# Nanobody substitutions against a PadR domain

A tyrosine on one of the target's helices, with an arginine beside it, marked the site where the starting nanobody was modelled. The target was a PadR N-terminal domain-containing transcription regulator from Gemmatimonadaceae, possibly just one domain of it. All structures and binding effects described here were computed, not measured.

Target: MPNTANELQEPAEYLPLSPQDFQVLMVLFDQPLHGYGIVKAASDGSSKPVLDLGSLYRIISRLIKRGLIQAAPVEQPSSKRQRRYYRATDLGKRVARAEAVRLRELLRSKQAELLWEKP

Starting nanobody: QVQLQESGGGLVQPGGSLRLSCAASGSDVSLNVLGWYRQVPGKERELVATIADDGETYFADSARGRFTISRGNAKNTVYLQMNNLKPEDTAVYYCWSLNIWSNEDDTWGQGTQVTVSS

The predicted pose of the binder on its target:
């Protein structure tokens, strides 16, 4: 059983994530992105994105302070504006997986099935 | 301990233009995200535009295409150029600063009134 004194932080201690925090963490799960890239990725494939443009940098700040994302060195062409990239940390990836599991279990309940059968 | 001072607000007719300025002092803000929010009485403060330390900009839908945001060479000043102003742009505009790398809270200016009226 992990403990916080000498081992990895327990992902469950970070849950639940706000919808916005979870969305940002998900789009960074397998690739680094810069700020605008995060907003764009969060909008793809979704009819209603939960990411609020006004909150973008507050979300990034919160996730950095919690150790879930960090700055990422990404090679960029010298002919283009140099952008700051972010990536999920190992802890961030584990927290994202734990939140996905938590939400899946919540949404598998009989009560929840009635809420979304007929959108 | 960042301190923000807005200027440039005022009364303007619909279709007109106005340029807001904000000067940061008290601390080095070169790595901060700077921006502008606005608030209509009785409503929550809403984002207008931001500019990050790397020059990346974001605009609310209501501002996109009509407003531009820029940052001074020393990175301690931010400007909001507002064109084709509409009555619904009437609000108190607040300068805003956030250091995403520190534990400090974000900082707000005092606000400057923009009134668009025919």
């Amino acid at each position: 059983m992990p403990n916080t004194a000498n081992e990895l932080q327990e992902p469950a201690e970070y849950l639940p994530l706000s919808p916005q925090d979870f969305q940002v963490l998900m789009v960074l799960f397998d690739q680094p992105l810069h700020g605008y890239g995060i907003v764009k990725a969060a909008s793809d494939g979704s009819s209603k994105p939960v990411l609020d443009l006004g909150s973008l940098y507050r979300i990034i700040s919160r996730l950095i302070k919690r150790g879930l994302i960090q700055a990422a060195p990404v090679e960029q062409p010298s002919s283009k504006r140099q952008r700051r990239y972010y990536r999920a940390t190992d802890l961030g990836k584990r927290v994202a997986r734990a939140e996905a599991v938590r939400l899946r279990e919540l949404l598998r309940s009989k009560q929840a099935e009635l809420l979304w059968e007929k959108p | 301990q960042v301190q923000l001072q807005e200027s440039g607000g005022g009364l303007v007719q619909p279709g007109g233009s106005l340029r807001l300025s904000c000067a940061a002092s008290g601390s080095d803000v070169s790595l901060n995200v700077l921006g502008w929010y606005r608030q209509v009485p009785g409503k929550e403060r809403e984002l207008v535009a931001t500019i990050a330390d790397d020059g990346e900009t974001y605009f609310a839908d209501s501002a996109r295409g009509r407003f531009t945001i820029s940052r001074g060479n020393a990175k301690n000043t931010v400007y909001l150029q507002m064109n084709n102003l509409k009555p619904e742009d009437t609000a108190v505009y607040y300068c805003w600063s956030l250091n995403i790398w520190s534990n400090e809270d974000d900082t707000w200016g005092q606000g400057t009134q923009v009134t668009v009226s025919s």

Numbering runs sequentially along each chain and follows no antibody scheme. The tyrosine and arginine were the target's Tyr57 and Arg58, and a nearby target loop carried Arg81, Arg83 and Arg84. Each candidate was made from the template, the best design up to that point, and compared with it.

## 1. D54S

The binder's Asp54, in CDR2, hydrogen-bonded to the backbone of the target's Arg84 and, through its own backbone, to Arg81. Under D54S, the interface was predicted to become weaker, and the template stayed. No reliable pose emerged. Serine is shorter and uncharged, which may suit this arginine-rich loop less well.

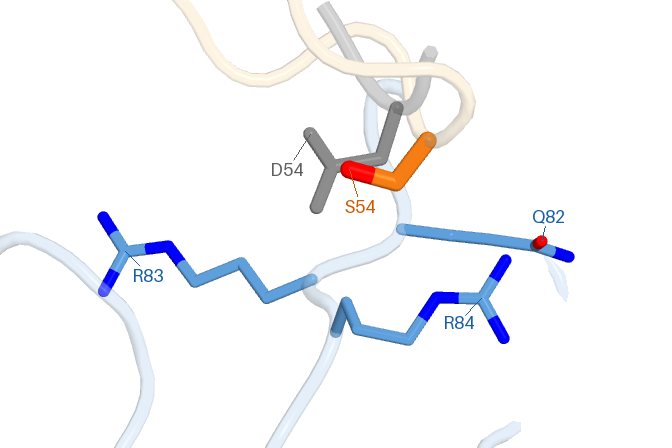
D54S near the target's Gln82, Arg83 and Arg84, with the old side chain gray, the new one orange and target residues blue. Each close-up shows one of several predicted models, with close polar atoms joined by dashes; only those that persist from model to model count as bonds in the text.

## 2. L34N

The binder's Leu34, in CDR1, had no consistent target contact. L34N was expected to leave binding about as it was, and was not kept. Asparagine made no lasting contact either. Elsewhere, the binder's Asp54 gained packing on the target's Arg84, while the binder's Tyr58 lost the target's Val39.

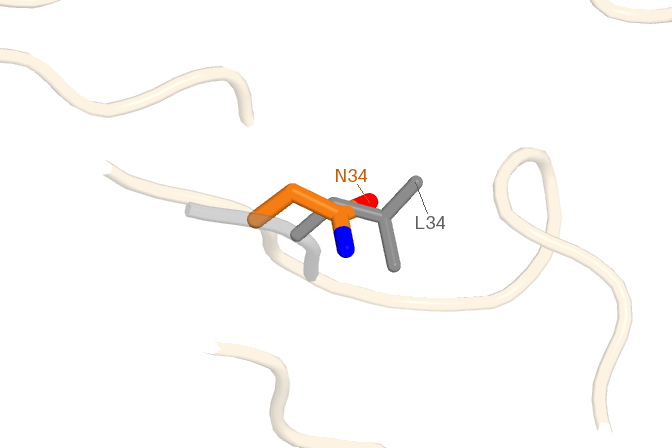
L34N, with no target residue near enough to draw.

## 3. A52G

The binder's Ala52, in CDR2, only grazed the target's Tyr57. Checked in silico, A52G looked like a downgrade and was dropped. The candidate could not be placed with confidence. Glycine removes a methyl group and frees the backbone, so it may have loosened CDR2.

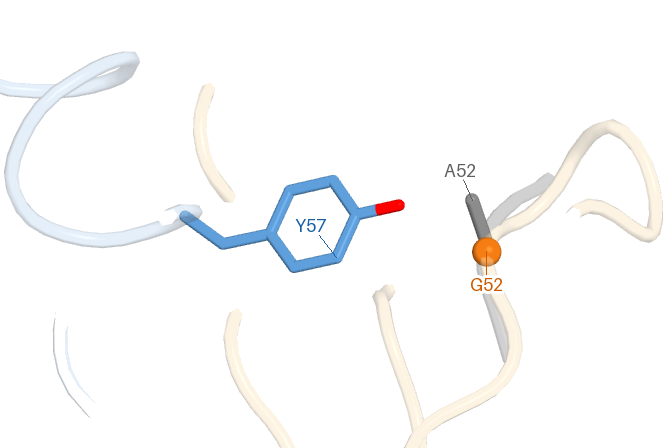
A52G beside the target's Tyr57.

## 4. D54P

This substitution replaced the binder's Asp54, with its hydrogen bonds to the target's Arg81 and Arg84. Under D54P, the modelled interface weakened, so aspartate remained. The pose was uncertain. Proline restricts the backbone, but like serine it also lacks the carboxylate, a plausible shared cause.

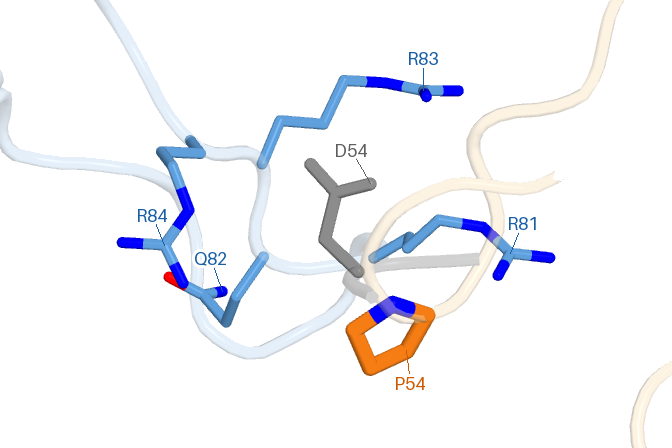
D54P laid onto the earlier design's pose, near the target's Arg81, Gln82, Arg83 and Arg84.

## 5. D105P and D106E

In the binder's CDR3, Asp105 had no stable target contact, while Asp106 formed a salt bridge with the target's Arg58. The pair was expected to improve binding, and both substitutions entered the template. Pro105 stayed clear of the target, and Glu106 kept the bridge. Proline may have stiffened the loop, or glutamate may have reached Arg58 more comfortably, but neither was tried alone.

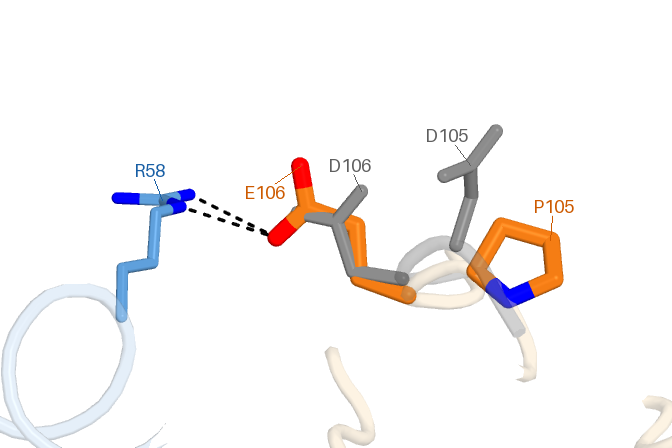
D106E and D105P with the target's Arg58.

## 6. D54E and N99I

The binder's Asp54 now packed on the target's Arg83 besides bonding to Arg81 and Arg84. In CDR3, Asn99 brushed the target's Ser61 and Lys65. In silico, D54E with N99I looked like a large downgrade and was set aside. No dependable pose resulted. Glutamate kept the charge but may have been too long, although the nonpolar isoleucine could equally have been responsible.

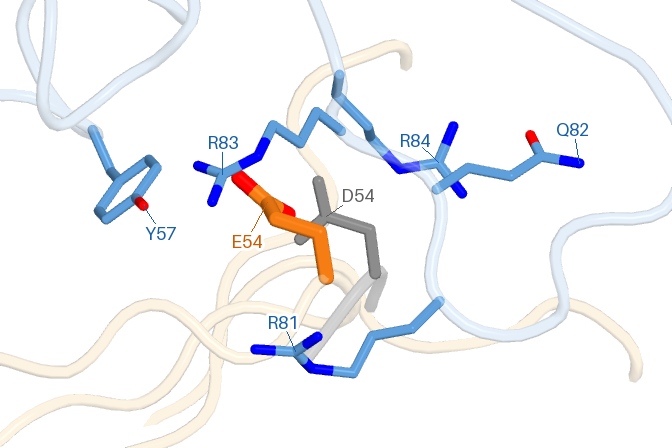
D54E near the target's Tyr57, Arg81, Gln82, Arg83 and Arg84.

## 7. N99D

Here the binder's Asn99, in light contact with the target's Ser61 and Lys65, was changed alone. Under N99D, the predicted interface became far weaker, and the template held. The candidate had no convincing pose. Such faint contacts do not explain the loss; the asparagine amide may have helped shape CDR3.

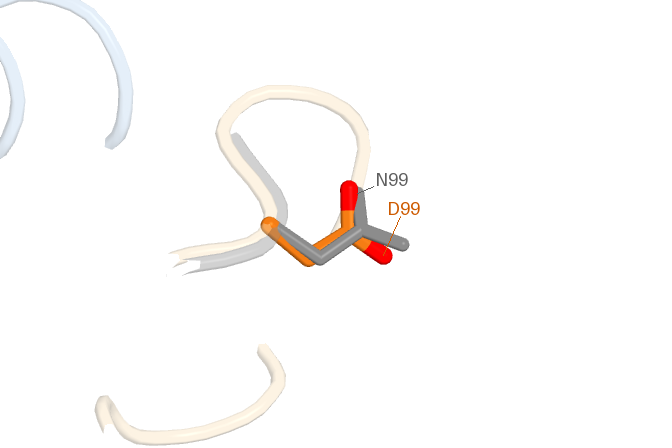
N99D laid onto the earlier design's pose, with no target residue near enough to draw.

## 8. D53Y

The binder's Asp53, in CDR2, formed a salt bridge with the target's Arg84. D53Y was expected to weaken binding greatly and was discarded. Tyrosine packed on Arg84 and hydrogen-bonded to the target's Tyr86, but these contacts apparently could not replace the charge pair.

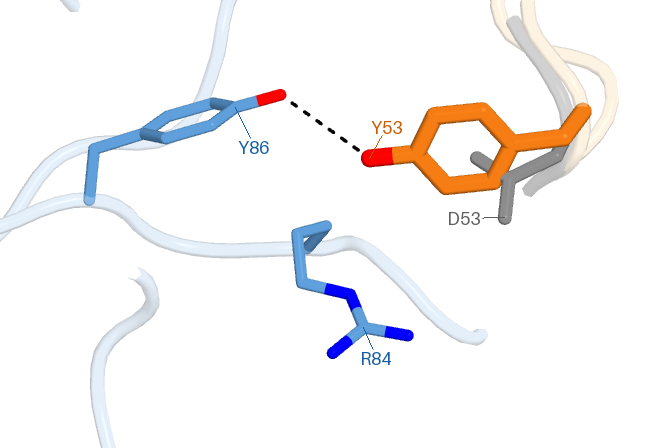
D53Y with the target's Arg84 and Tyr86.

## 9. I100W

The binder's Ile100, in CDR3, nestled against the target's Tyr57, Ser61, Ile64 and Tyr86. Checked computationally, I100W looked like a major downgrade, so isoleucine stayed. No trustworthy pose was found. The indole was probably too bulky for a space bounded by those four residues.

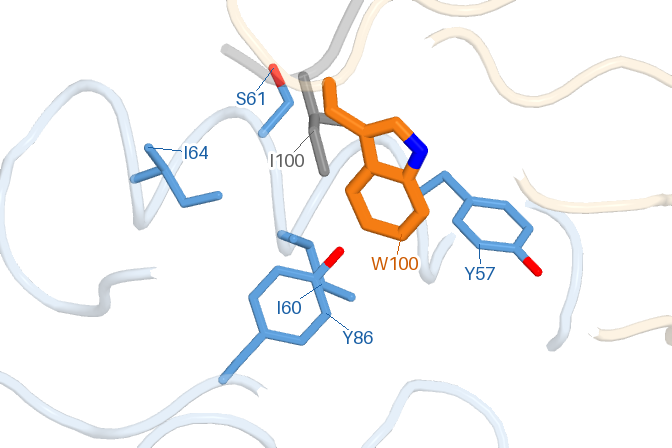
I100W among the target's Tyr57, Ile60, Ser61, Ile64 and Tyr86.

## 10. E56L and W101S

The binder's Glu56, in CDR2, hydrogen-bonded to the target's His34 and to the backbone of Gly35 and Tyr36, also packing on the latter two. In CDR3, Trp101 covered the target's Ile64, Ala71, Arg84 and Tyr86. Under E56L and W101S, the interface was predicted to weaken, and neither was kept.

Leu56 retained the packing without the hydrogen bonds. Ser101 made no steady contact, and the binder's Ile100 lost the target's Ile64. Either the polar or the hydrophobic losses could have mattered.

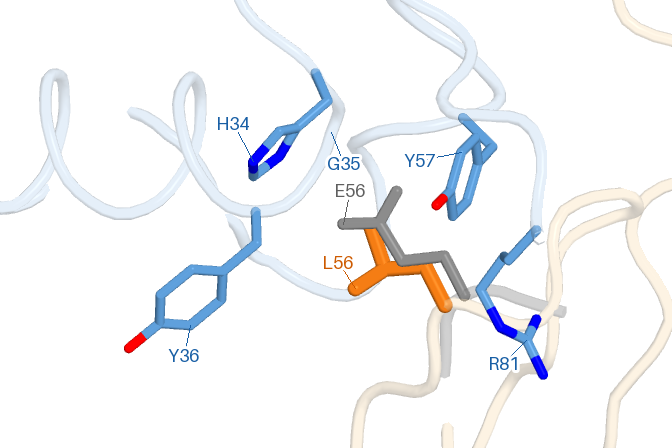
E56L near the target's His34, Gly35, Tyr36, Tyr57 and Arg81.

## 11. S102W and N103E

In the binder's CDR3, the backbone of Ser102 hydrogen-bonded to the target's Lys65, which Asn103 touched lightly. S102W with N103E was expected to weaken binding sharply, and the template stood. The pose could not be established. Glutamate might complement a lysine, but either it or the bulky tryptophan may have disturbed the loop.

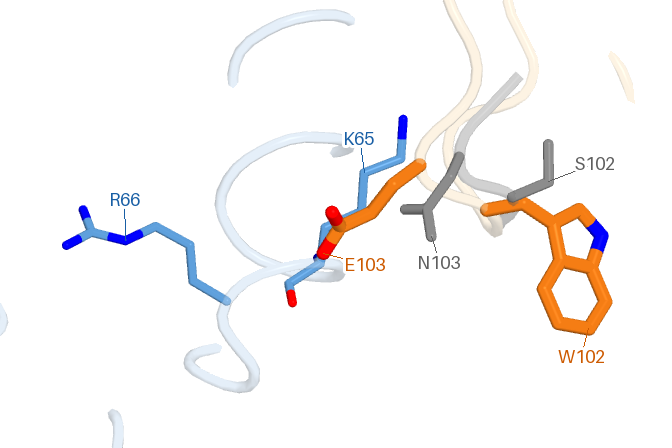
S102W and N103E laid onto the earlier design's pose, near the target's Lys65 and Arg66.

## 12. W96D

The binder's Trp96, at the base of CDR3, made only glancing contact with the target's Tyr57 and Arg58. In silico, W96D looked like an upgrade and became the template. Asp96 formed a salt bridge with Arg58, giving it a second acidic partner alongside the binder's Glu106, the likeliest reason for the gain.

Other contacts shifted too. The binder's Leu47 gained packing on the target's Leu53, and Asp54 on Arg84. The binder's Glu56 bridged to Arg83, giving up its hydrogen bonds to His34 and Tyr36 and its packing on Gly35.

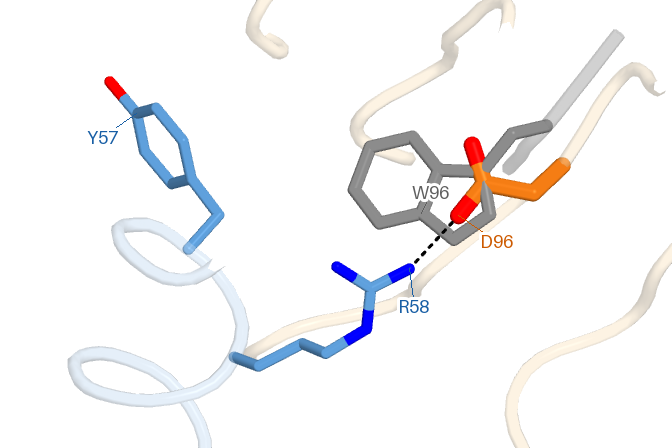
W96D with the target's Tyr57 and Arg58.

## 13. L31K

The binder's Leu31, in CDR1, had no persistent target contact. Under L31K, the computed interface became weaker, so leucine remained. Lysine made no steady contact either, and the binder's Tyr58 gained packing on the target's Leu53. The contacts do not account for the result, though added positive charge may be unwelcome near so basic a site.

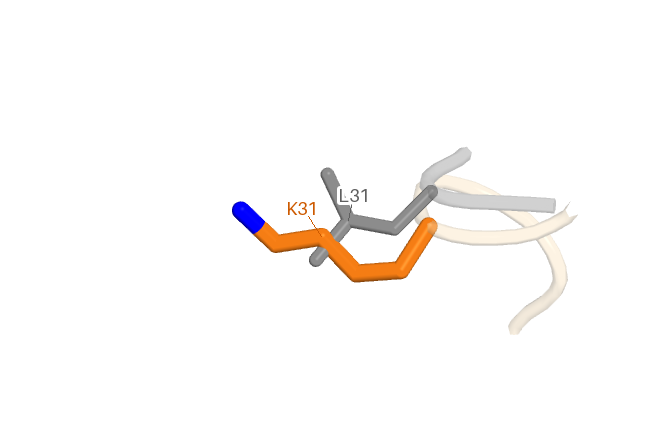
L31K, with no target residue near enough to draw.

## 14. L98I and S102W

In the binder's CDR3, Leu98 rested on the target's Tyr57 and Arg58, and Ser102 made its backbone bond to Lys65. The pair was expected to weaken binding severely and was dropped. No credible pose emerged. Both candidates carrying Trp102 lost their pose, which casts suspicion on it, but isoleucine's earlier branch point could also have spoiled the packing.

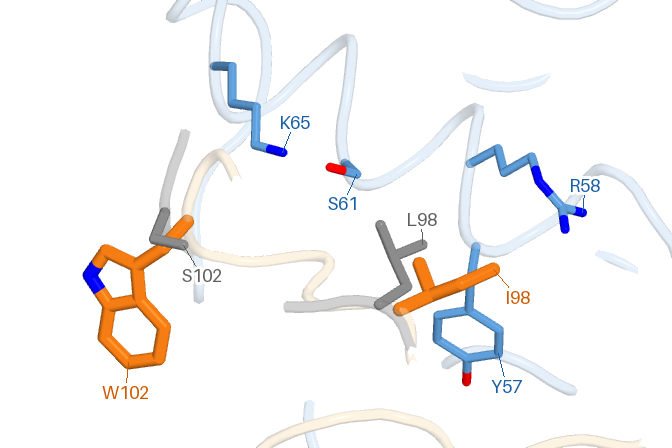
S102W and L98I laid onto the earlier design's pose, near the target's Tyr57, Arg58, Ser61 and Lys65.

## 15. T50M

The binder's Thr50, in CDR2, scarcely reached the target's Tyr57. Checked in silico, T50M looked like an upgrade and was carried forward. Met50 packed on Tyr57. Its longer, flexible, nonpolar side chain probably filled space beside the ring that threonine had left open.

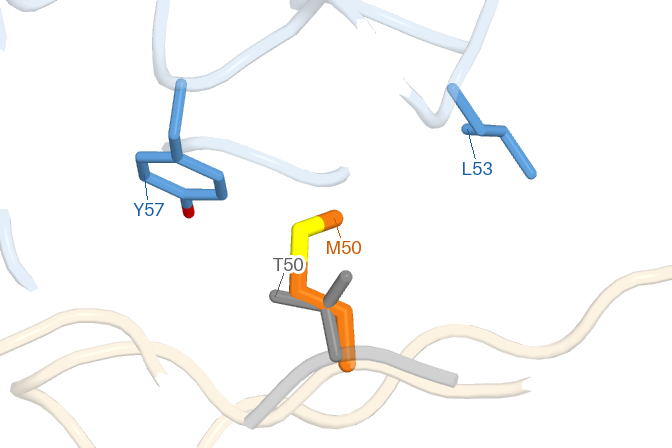
T50M with the target's Leu53 and Tyr57.

## 16. D54N and S102R

The binder's Asp54 packed on the target's Arg83 and Arg84 and hydrogen-bonded to the Arg84 backbone, while Ser102 bonded to Lys65. Under D54N and S102R, the interface was predicted to become much weaker, and the template was unchanged.

Asn54 kept only the Arg84 packing, while Arg102 preserved the backbone bond. The binder's Glu56 gained contacts with Arg83 and Arg84, but its Ala52 lost the target's Tyr57, and its Tyr58 lost Leu56 and the bond to Tyr36. Both substitutions made the binder more positive, plausibly a poor match for this surface.

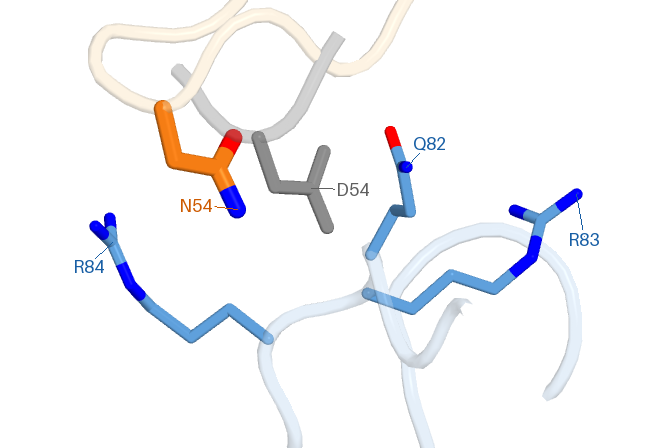
D54N near the target's Gln82, Arg83 and Arg84.

## 17. G55H

The binder's Gly55, in CDR2, lay in marginal contact with the target's Arg81. G55H was expected to leave binding essentially unchanged and was not adopted. Histidine touched Arg81 just as lightly, suggesting room for a side chain but little for it to grip.

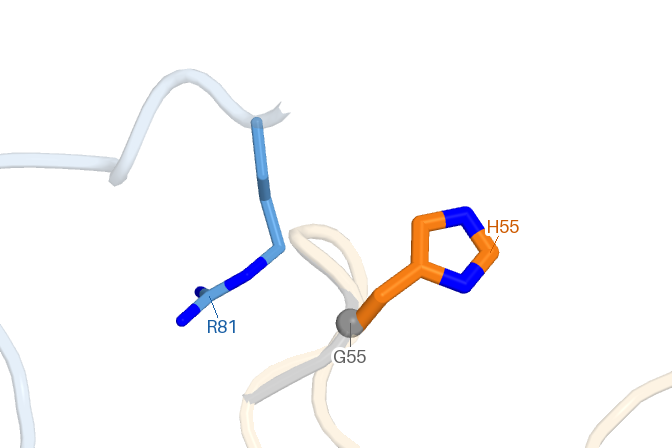
G55H beside the target's Arg81.

## 18. N99Y and W101E

The binder's Asn99 skimmed the target's Ser61 and Lys65, and Trp101 lay across Ile64, Ala71, Arg84 and Tyr86. In silico, the pair looked like a steep downgrade and was not kept.

Tyr99 had no stable contact. Glu101 formed a salt bridge with Arg84 but lost the tryptophan's packing. The binder's Ile100 also lost the target's Ile64, and its Tyr58 lost Leu56. The new bridge apparently could not offset the lost packing, the loss of Asn99, or both.

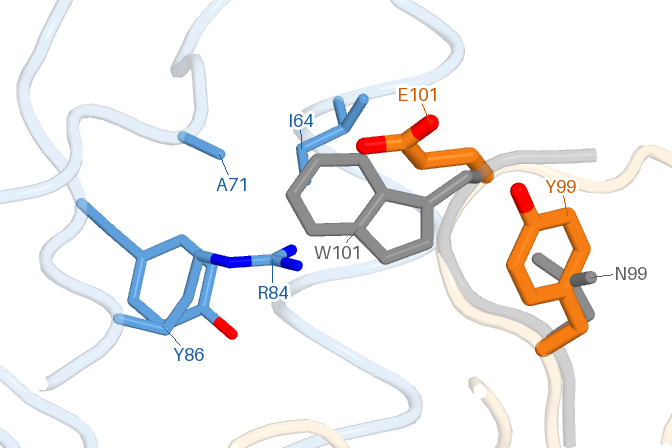
W101E and N99Y with the target's Ile64, Ala71, Arg84 and Tyr86.

## The final design and what the target wants

The best design was candidate 15, carrying T50M, W96D, D105P and D106E. It was predicted to bind far better than the start, with moderate confidence in the modelled interface.

Final nanobody: QVQLQESGGGLVQPGGSLRLSCAASGSDVSLNVLGWYRQVPGKERELVAMIADDGETYFADSARGRFTISRGNAKNTVYLQMNNLKPEDTAVYYCDSLNIWSNEPETWGQGTQVTVSS

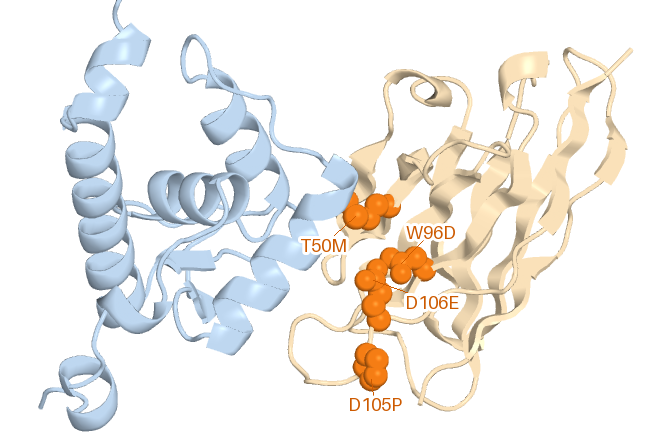
The final complex, with the target pale blue, the binder pale orange and side chains differing from the start as orange spheres.

The predictions favored close packing around the target's Tyr57, supplied by the binder's Val33, Met50, Ala52, Tyr58, Leu98 and Ile100. Methionine suited position 50, and position 100 preferred compact isoleucine to tryptophan. The binder's Trp101 covered the adjoining Ile64 patch, and both candidates replacing it fared worse, though each carried another substitution. Framework residues Tyr37 and Leu47 held the target's helix near Gly54.

They also favored acids facing the target's arginines: the binder's Asp96 and Glu106 at Arg58, Asp53 and Asp54 at Arg84, and Glu56 at Arg81 and Arg83. Acids did not help everywhere, as N99D showed.

The predictions argued against replacing the binder's Asp53, Asp54 or Asn99, and against glycine at 52 or lysine at 31. Large side chains at 102 were suspect, although tested only in pairs.